Improving a Minibinder for a DUF3052 Domain, One Mutant at a Time

The target was a DUF3052 domain-containing protein from Actinomycetes, and the binder was a designed minibinder of 85 residues. Every structure and every binding result described here was computed by a model; none was measured in a laboratory, so whether any of these designs truly binds is unknown.

Target sequence: MSLAAKMYIPGDIQVPCVNLPTDIDLQDIHPWAASVETARQMVQDGKSPALFYFVENSAQLARNAEELLSLWESKVNFWLFYPKAPHLGTDLSRDKTWQQLGKLGPKGTRQVGIDDRWSCLYYKNSGK

Starting binder sequence: EPVTVKKISDDIVIIEVVFDLNKPEQIYVVTVTVGKYTLVVTIVYEDGEVFWTFKDVNGKNTDDLVIDVSEIDDDGNLTITIEAN

The site posed a mixed chemical problem. The target offered several positive side chains (K6, K84, R94, K107 and R110), a broad aromatic surface at W98, and a strand around T109 to G113 whose backbone was free to pair with a neighbor. A binder therefore needed negative charge in some places, greasy surface in others, and a strand edge that lined up with the target's. The starting binder met this with strand 5 (E49 to F54), a loop (N61 to L65) and strand 6 (V66 to V69). Its I67 and V69 paired backbone to backbone with the target's Q111 and T109.

Each mutant below was built from the reference, meaning the best design so far, and was compared with it. The starting binder was the first reference.

1. The first mutant carried one swap, F51L, in strand 5. Per the model, binding after F51L moved downward relative to the reference, by a plain margin. F51 had packed against the target's W98, and L51 still did. Both side chains are greasy, and the listed contacts do not explain the loss. The reference stayed as it was.

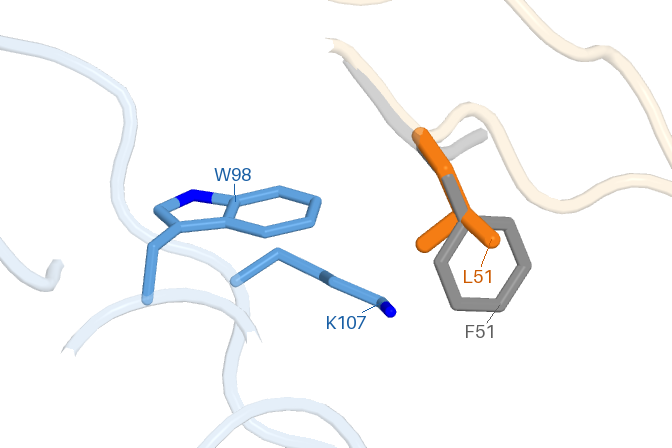
F51L beside target residues W98 and K107, with the old side chain in gray, the new one in orange and the target in blue. Here and below, any dashes link polar atoms that lie close in one sampled model; the text counts only contacts that most of the models share.

2. The next mutant joined two swaps, E1G at the start of the chain and W52T in strand 5. What E1G + W52T did to predicted binding was strengthen it, plainly. Residue 1 had no steady contact with the target before or after. W52 had packed on the target's W98; T52 instead hydrogen-bonded to R94 through both its backbone and its side chain. A small polar side chain may suit the neighborhood of that arginine, but the swaps were not tested apart. This mutant became the reference.

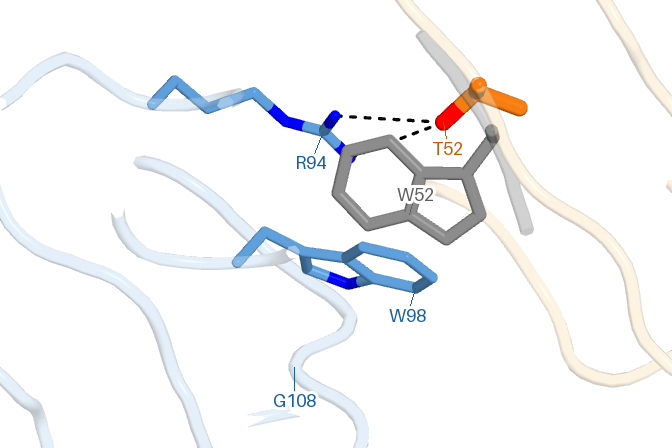
W52T, with target residues R94, W98 and G108.

3. T62W placed a large aromatic ring in the binder's loop. For T62W, predicted binding deteriorated greatly versus the reference. T62 had made a backbone hydrogen bond to the target's Q111. W62 lost it and packed on R94, while the neighboring D63 lost its hydrogen bonds to Y82 and to the backbone of R94. The likely reason is bulk: the ring seems to have displaced a loop that was already well placed. The reference was kept.

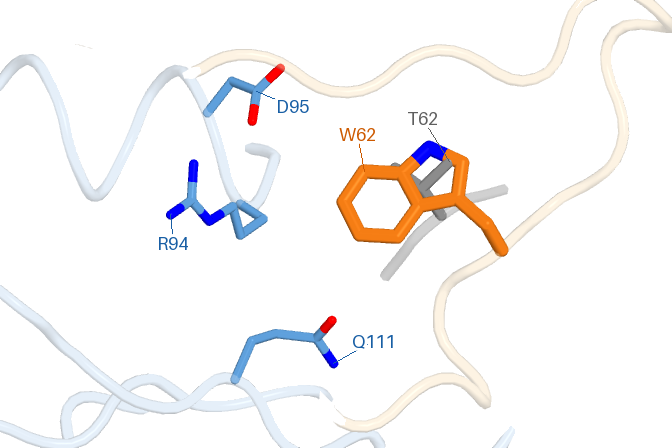
T62W, with target residues R94, D95 and Q111.

4. V66A trimmed a side chain at the start of strand 6. Per the model, binding after V66A moved far downward relative to the reference. V66 had made only light contact with the target's K6, R110 and Q111, and A66 kept just a trace of contact with Q111. The smaller side chain probably covered too little of the surface, although such light contacts make the size of the drop surprising. V66 stayed in the reference.

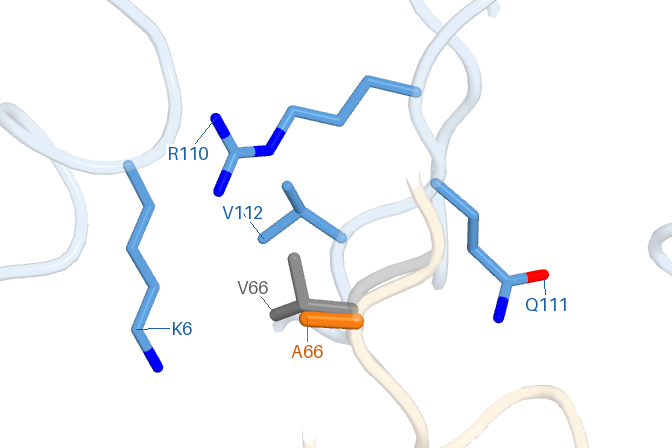
V66A, with target residues K6, R110, Q111 and V112.

5. T62S returned to the loop with a much milder change, the removal of one methyl group. What T62S did to predicted binding was strengthen it, by a plain margin. S62 kept the same backbone hydrogen bond to the target's Q111. The one recorded gain was next door, where L65 formed a backbone pair with G113. Perhaps the smaller residue let the loop settle more easily, but the contacts only hint at this. S62 was carried forward into the reference.

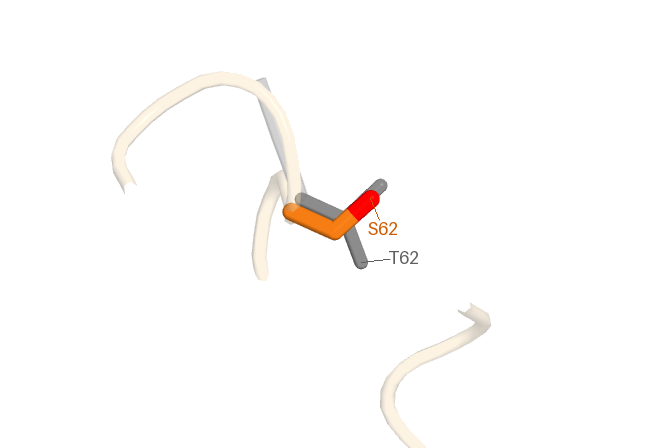
T62S in the binder's loop, where no target residue lies close enough to be drawn.

6. D63E lengthened an acidic loop side chain by one carbon and kept its charge. For D63E, predicted binding deteriorated greatly versus the reference. D63 had been a hub: its side chain hydrogen-bonded to the target's Y82 and to the backbone of R94, and its own backbone bonded to S119. The model gave no trustworthy placement for this mutant, so E63's contacts could not be read. With charge unchanged, the extra length is the natural suspect. D63 remained in the reference.

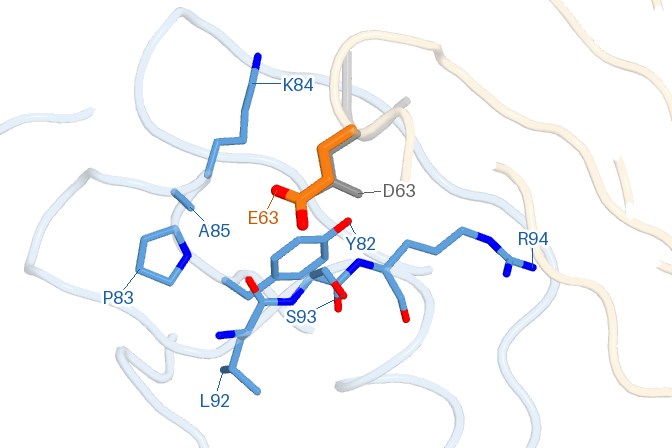
D63E laid onto the earlier design's pose, with target residues Y82, P83, K84, A85, L92, S93 and R94.

7. E49Q + D68T removed two negative charges, one from strand 5 and one from strand 6. Per the model, binding after E49Q + D68T moved far downward relative to the reference. E49 had formed a salt bridge with the target's K107, and Q49 held no steady contact. D68 had formed one with R110, which T68 replaced with a hydrogen bond. Losing charge opposite two positive residues probably hurt, but this mutant could not say which loss mattered more. The reference did not change.

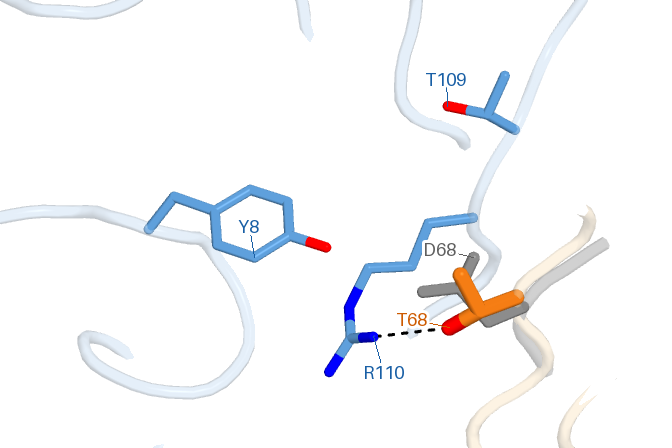
D68T, with target residues Y8, T109 and R110.

8. D63Y + V69T changed the loop hub and a residue in strand 6. What D63Y + V69T did to predicted binding was weaken it, severely. Y63 kept none of D63's hydrogen bonds to the target's Y82, R94 and S119, and made only a backbone bond to K84. T69 held the same backbone pairing with T109 that V69 had. The bulky, uncharged tyrosine was probably a poor stand-in for a compact acid, though the swaps were not separated. The reference carried on unaltered.

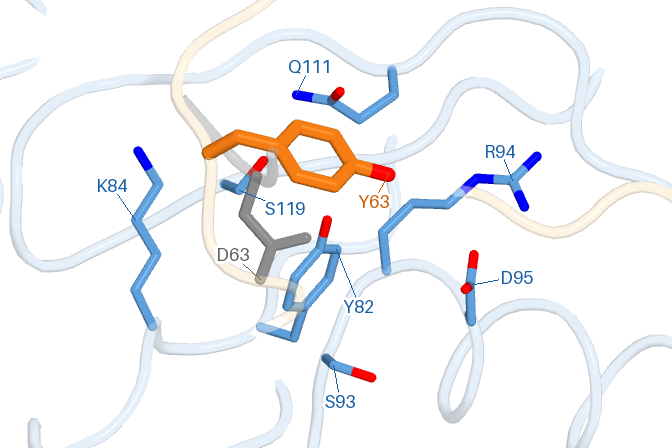
D63Y, with target residues Y82, K84, S93, R94, D95, Q111 and S119.

9. I67Q + V69E put two polar side chains into strand 6. For I67Q + V69E, predicted binding deteriorated greatly versus the reference. Both residues kept their backbone pairing, with the target's Q111 and T109. Q67 even added a hydrogen bond to R94, and E69 packed on W98, while the binder's F51 lost its own packing there. On paper the contacts looked about as rich as before, so they do not account for so large a loss. I67 and V69 stayed in the reference.

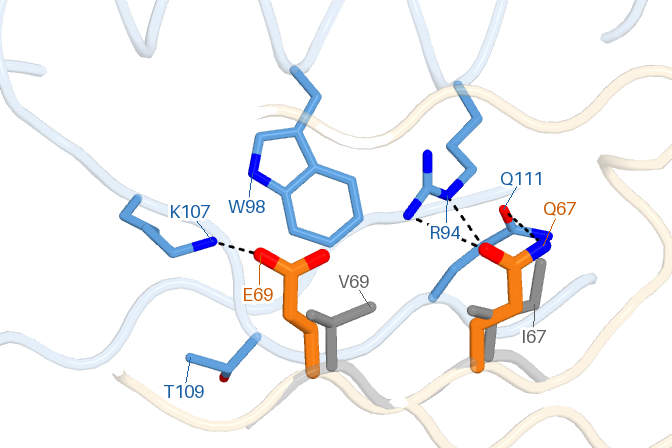
I67Q and V69E, with target residues R94, W98, K107, T109 and Q111.

10. F51A + S62D shrank a greasy residue in strand 5 and added a charge to the loop. Per the model, binding after F51A + S62D moved far downward relative to the reference. A51 no longer held the target's W98. D62 gained a salt bridge with R94 but lost the backbone bond to Q111, and T52 lost its bonds to R94. Alanine was probably too small to cover W98, though the share owed to each swap is unknown. Neither swap was kept.

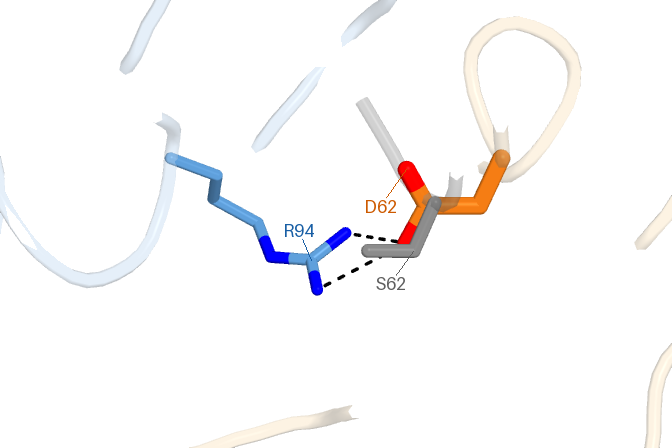
S62D, with target residue R94.

11. T52K + F54L altered two residues of strand 5. What T52K + F54L did to predicted binding was weaken it, by a plain margin. K52 packed on the target's W98 and hydrogen-bonded to the backbone of G108, but T52's bonds to R94 were gone. L54 still packed on R94 and touched W98 as well. Elsewhere, D64 lost its salt bridge with K84. A lysine near R94 sets like charge against like, which may have counted, but the two swaps came together. The reference held its place.

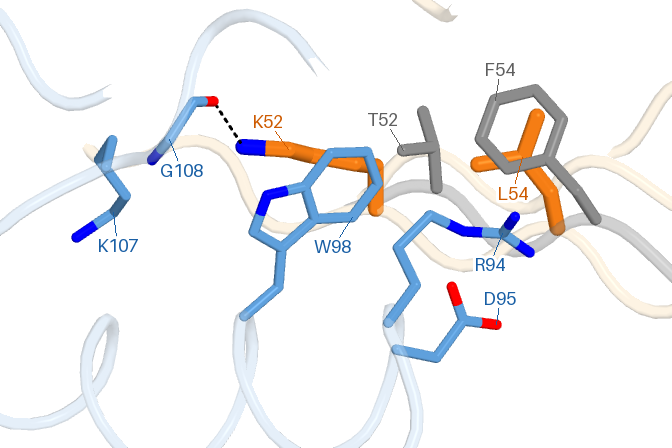
F54L and T52K, with target residues R94, D95, W98, K107 and G108.

12. E49Y tested strand 5's acidic position by itself. For E49Y, predicted binding deteriorated plainly versus the reference. E49 had formed a salt bridge with the target's K107; Y49 only packed against that lysine. The tyrosine kept a contact but brought no negative charge, which is the likeliest reason for the loss. E49 was retained in the reference.

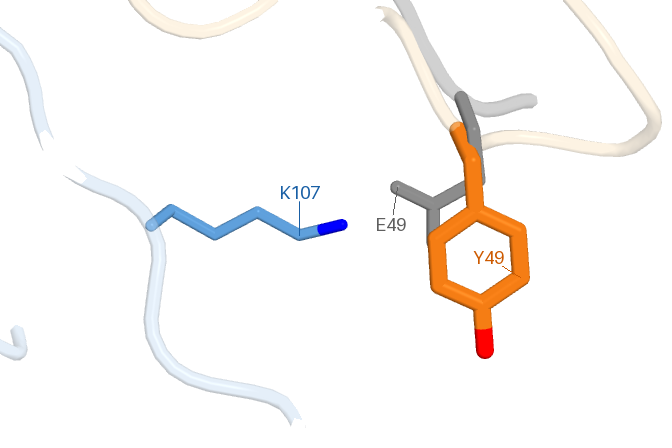
E49Y, with target residue K107.

13. N61D gave the loop another negative charge, at nearly the same size. Per the model, binding after N61D moved far downward relative to the reference. N61 had only grazed the target's K84 and A85, and D61 grazed K84 alone. An acid near a lysine might have been expected to help, so the contacts leave this result unexplained. N61 was left in place.

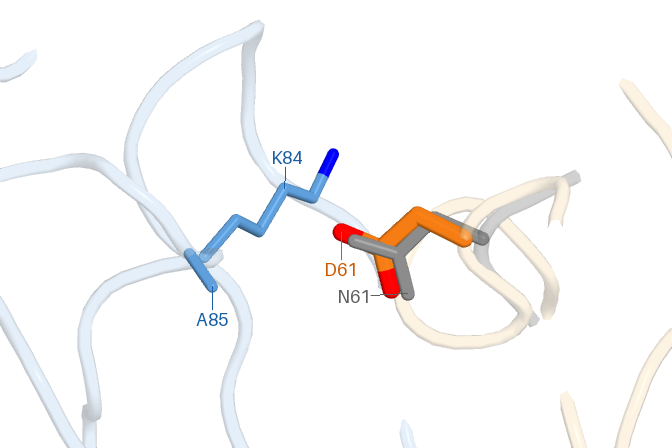
N61D, with target residues K84 and A85.

14. K55R + L65Q paired a like-for-like change in strand 5 with a polar residue in the loop. What K55R + L65Q did to predicted binding was weaken it, severely. Residue 55 had no steady contact with the target in either form. Q65 kept the backbone bond to Q111 and gained a hydrogen bond to R94, but lost the backbone pair with G113. The added bond evidently did not make up for whatever was lost, and the contacts do not settle the cause. The reference was unchanged.

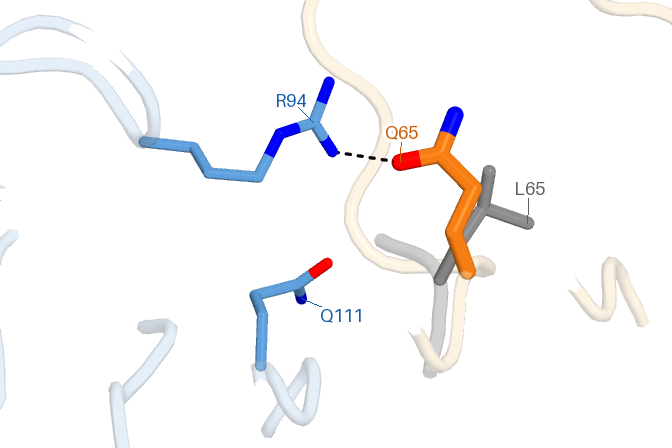
L65Q, with target residues R94 and Q111.

15. V29T changed a residue in strand 3, away from the interface. For V29T, predicted binding held about steady versus the reference. Neither V29 nor T29 had a steady contact with the target, which fits the lack of effect. With no gain to carry forward, the reference kept V29.

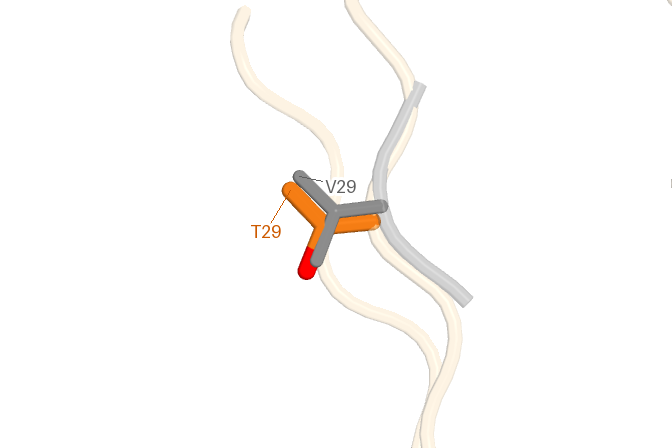
V29T in strand 3, with no target residue close enough to be drawn.

16. D64N neutralized an acidic loop residue while barely changing its size. Per the model, binding after D64N moved far downward relative to the reference. D64 had formed a salt bridge with the target's K84, and N64 offered only a hydrogen bond. T52 also lost its bonds to R94, and F51 its packing on W98. The missing charge opposite a lysine is the probable root of the loss. D64 stayed in the reference.

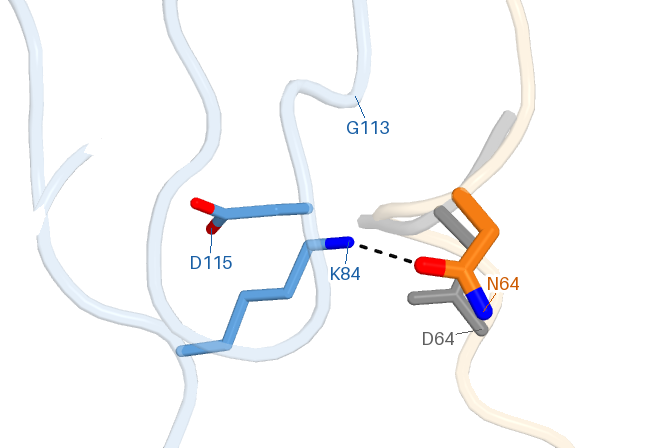
D64N, with target residues K84, G113 and D115.

17. F51I put a branched, greasy side chain at the strand 5 position facing the target's W98. What F51I did to predicted binding was strengthen it, plainly. F51 had packed on W98 alone; I51 packed on both W98 and Q99. Its shape may fit this patch better, since leucine, equally greasy and the same size, had lost ground here in an earlier background. I51 entered the reference.

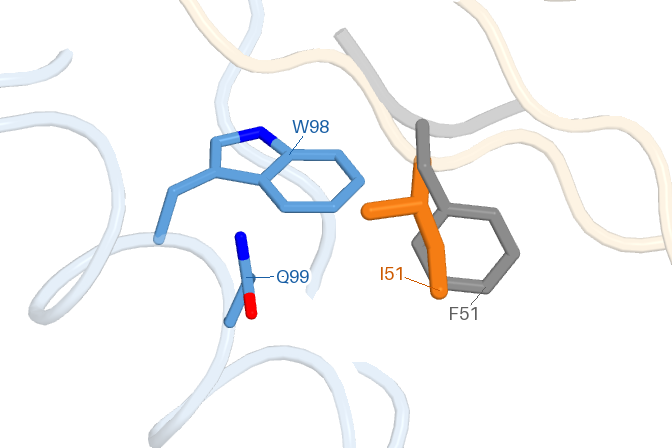
F51I, with target residues W98 and Q99.

18. D63E was tried again, now beside I51. For D63E, predicted binding deteriorated greatly versus the reference. This time the contacts could be read. E63 still packed on the target's Y82 and K84 and bonded to the backbone of R94, but it lost the hydrogen bond to Y82 and the backbone bond to S119, gaining a backbone bond to Q111. The longer acid probably could not sit as D63 did. The reference kept D63.

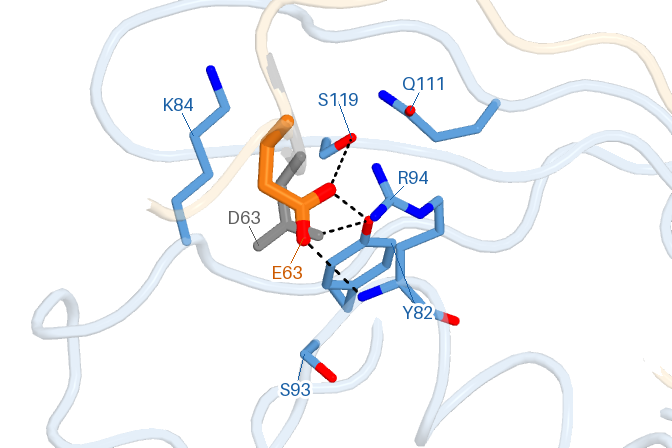
D63E, with target residues Y82, K84, S93, R94, Q111 and S119.

19. V44K + D63E added a lysine in strand 4 to the same loop swap. Per the model, binding after V44K + D63E moved far downward relative to the reference. Residue 44 had no steady contact with the target before or after. E63 again lost the bonds to Y82 and S119, so the extra length remains the likely problem, and the lysine did not rescue it. The reference stood.

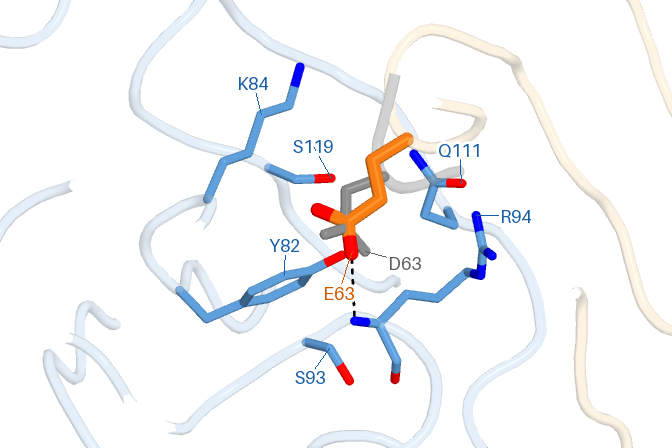
D63E from the mutant that also carried V44K, with target residues Y82, K84, S93, R94, Q111 and S119.

The best design overall was therefore the mutant from round 17, carrying E1G, W52T, T62S and F51I. Its predicted binding was far better than the starting binder's, and the model was confident of its interface.

Final binder sequence: GPVTVKKISDDIVIIEVVFDLNKPEQIYVVTVTVGKYTLVVTIVYEDGEVITTFKDVNGKNSDDLVIDVSEIDDDGNLTITIEAN

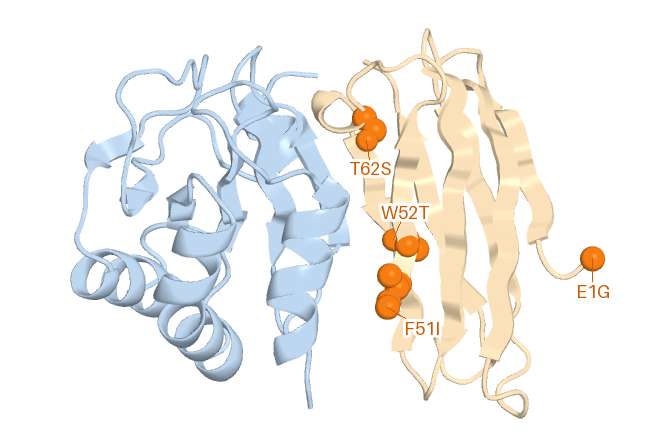
The whole final complex, with the target in pale blue, the binder in pale orange and the side chains that differ from the start as orange spheres.

What did this target want from a binder? The predictions favor a compact acid at loop position 63, where aspartate reached Y82 and the backbone of R94; glutamate failed there in every mutant that carried it, and tyrosine failed alongside V69T. They also favor negative charge at 64, facing K84, and at 49, facing K107. Aspartate at 68, facing R110, looks useful too, but it was tested only together with a change at 49.

Against W98, the predictions favor isoleucine at 51. Leucine did worse than phenylalanine, and alanine fared badly in a double mutant, so greasiness alone is not enough. Position 62 favors a small, uncharged residue, with serine ahead of threonine and tryptophan far behind. Threonine at 52 looks good beside R94, though it arrived with E1G. Valine at 66 is favored over alanine.

Strand 6 should keep its backbone pairing with T109 and Q111, and greasy residues at 67 and 69 are the safer choice, although those positions were never tested singly. The things to avoid are bulk in the loop, loss of acids that face lysines, and trust in contact lists alone: N61D looked harmless and was predicted to be costly.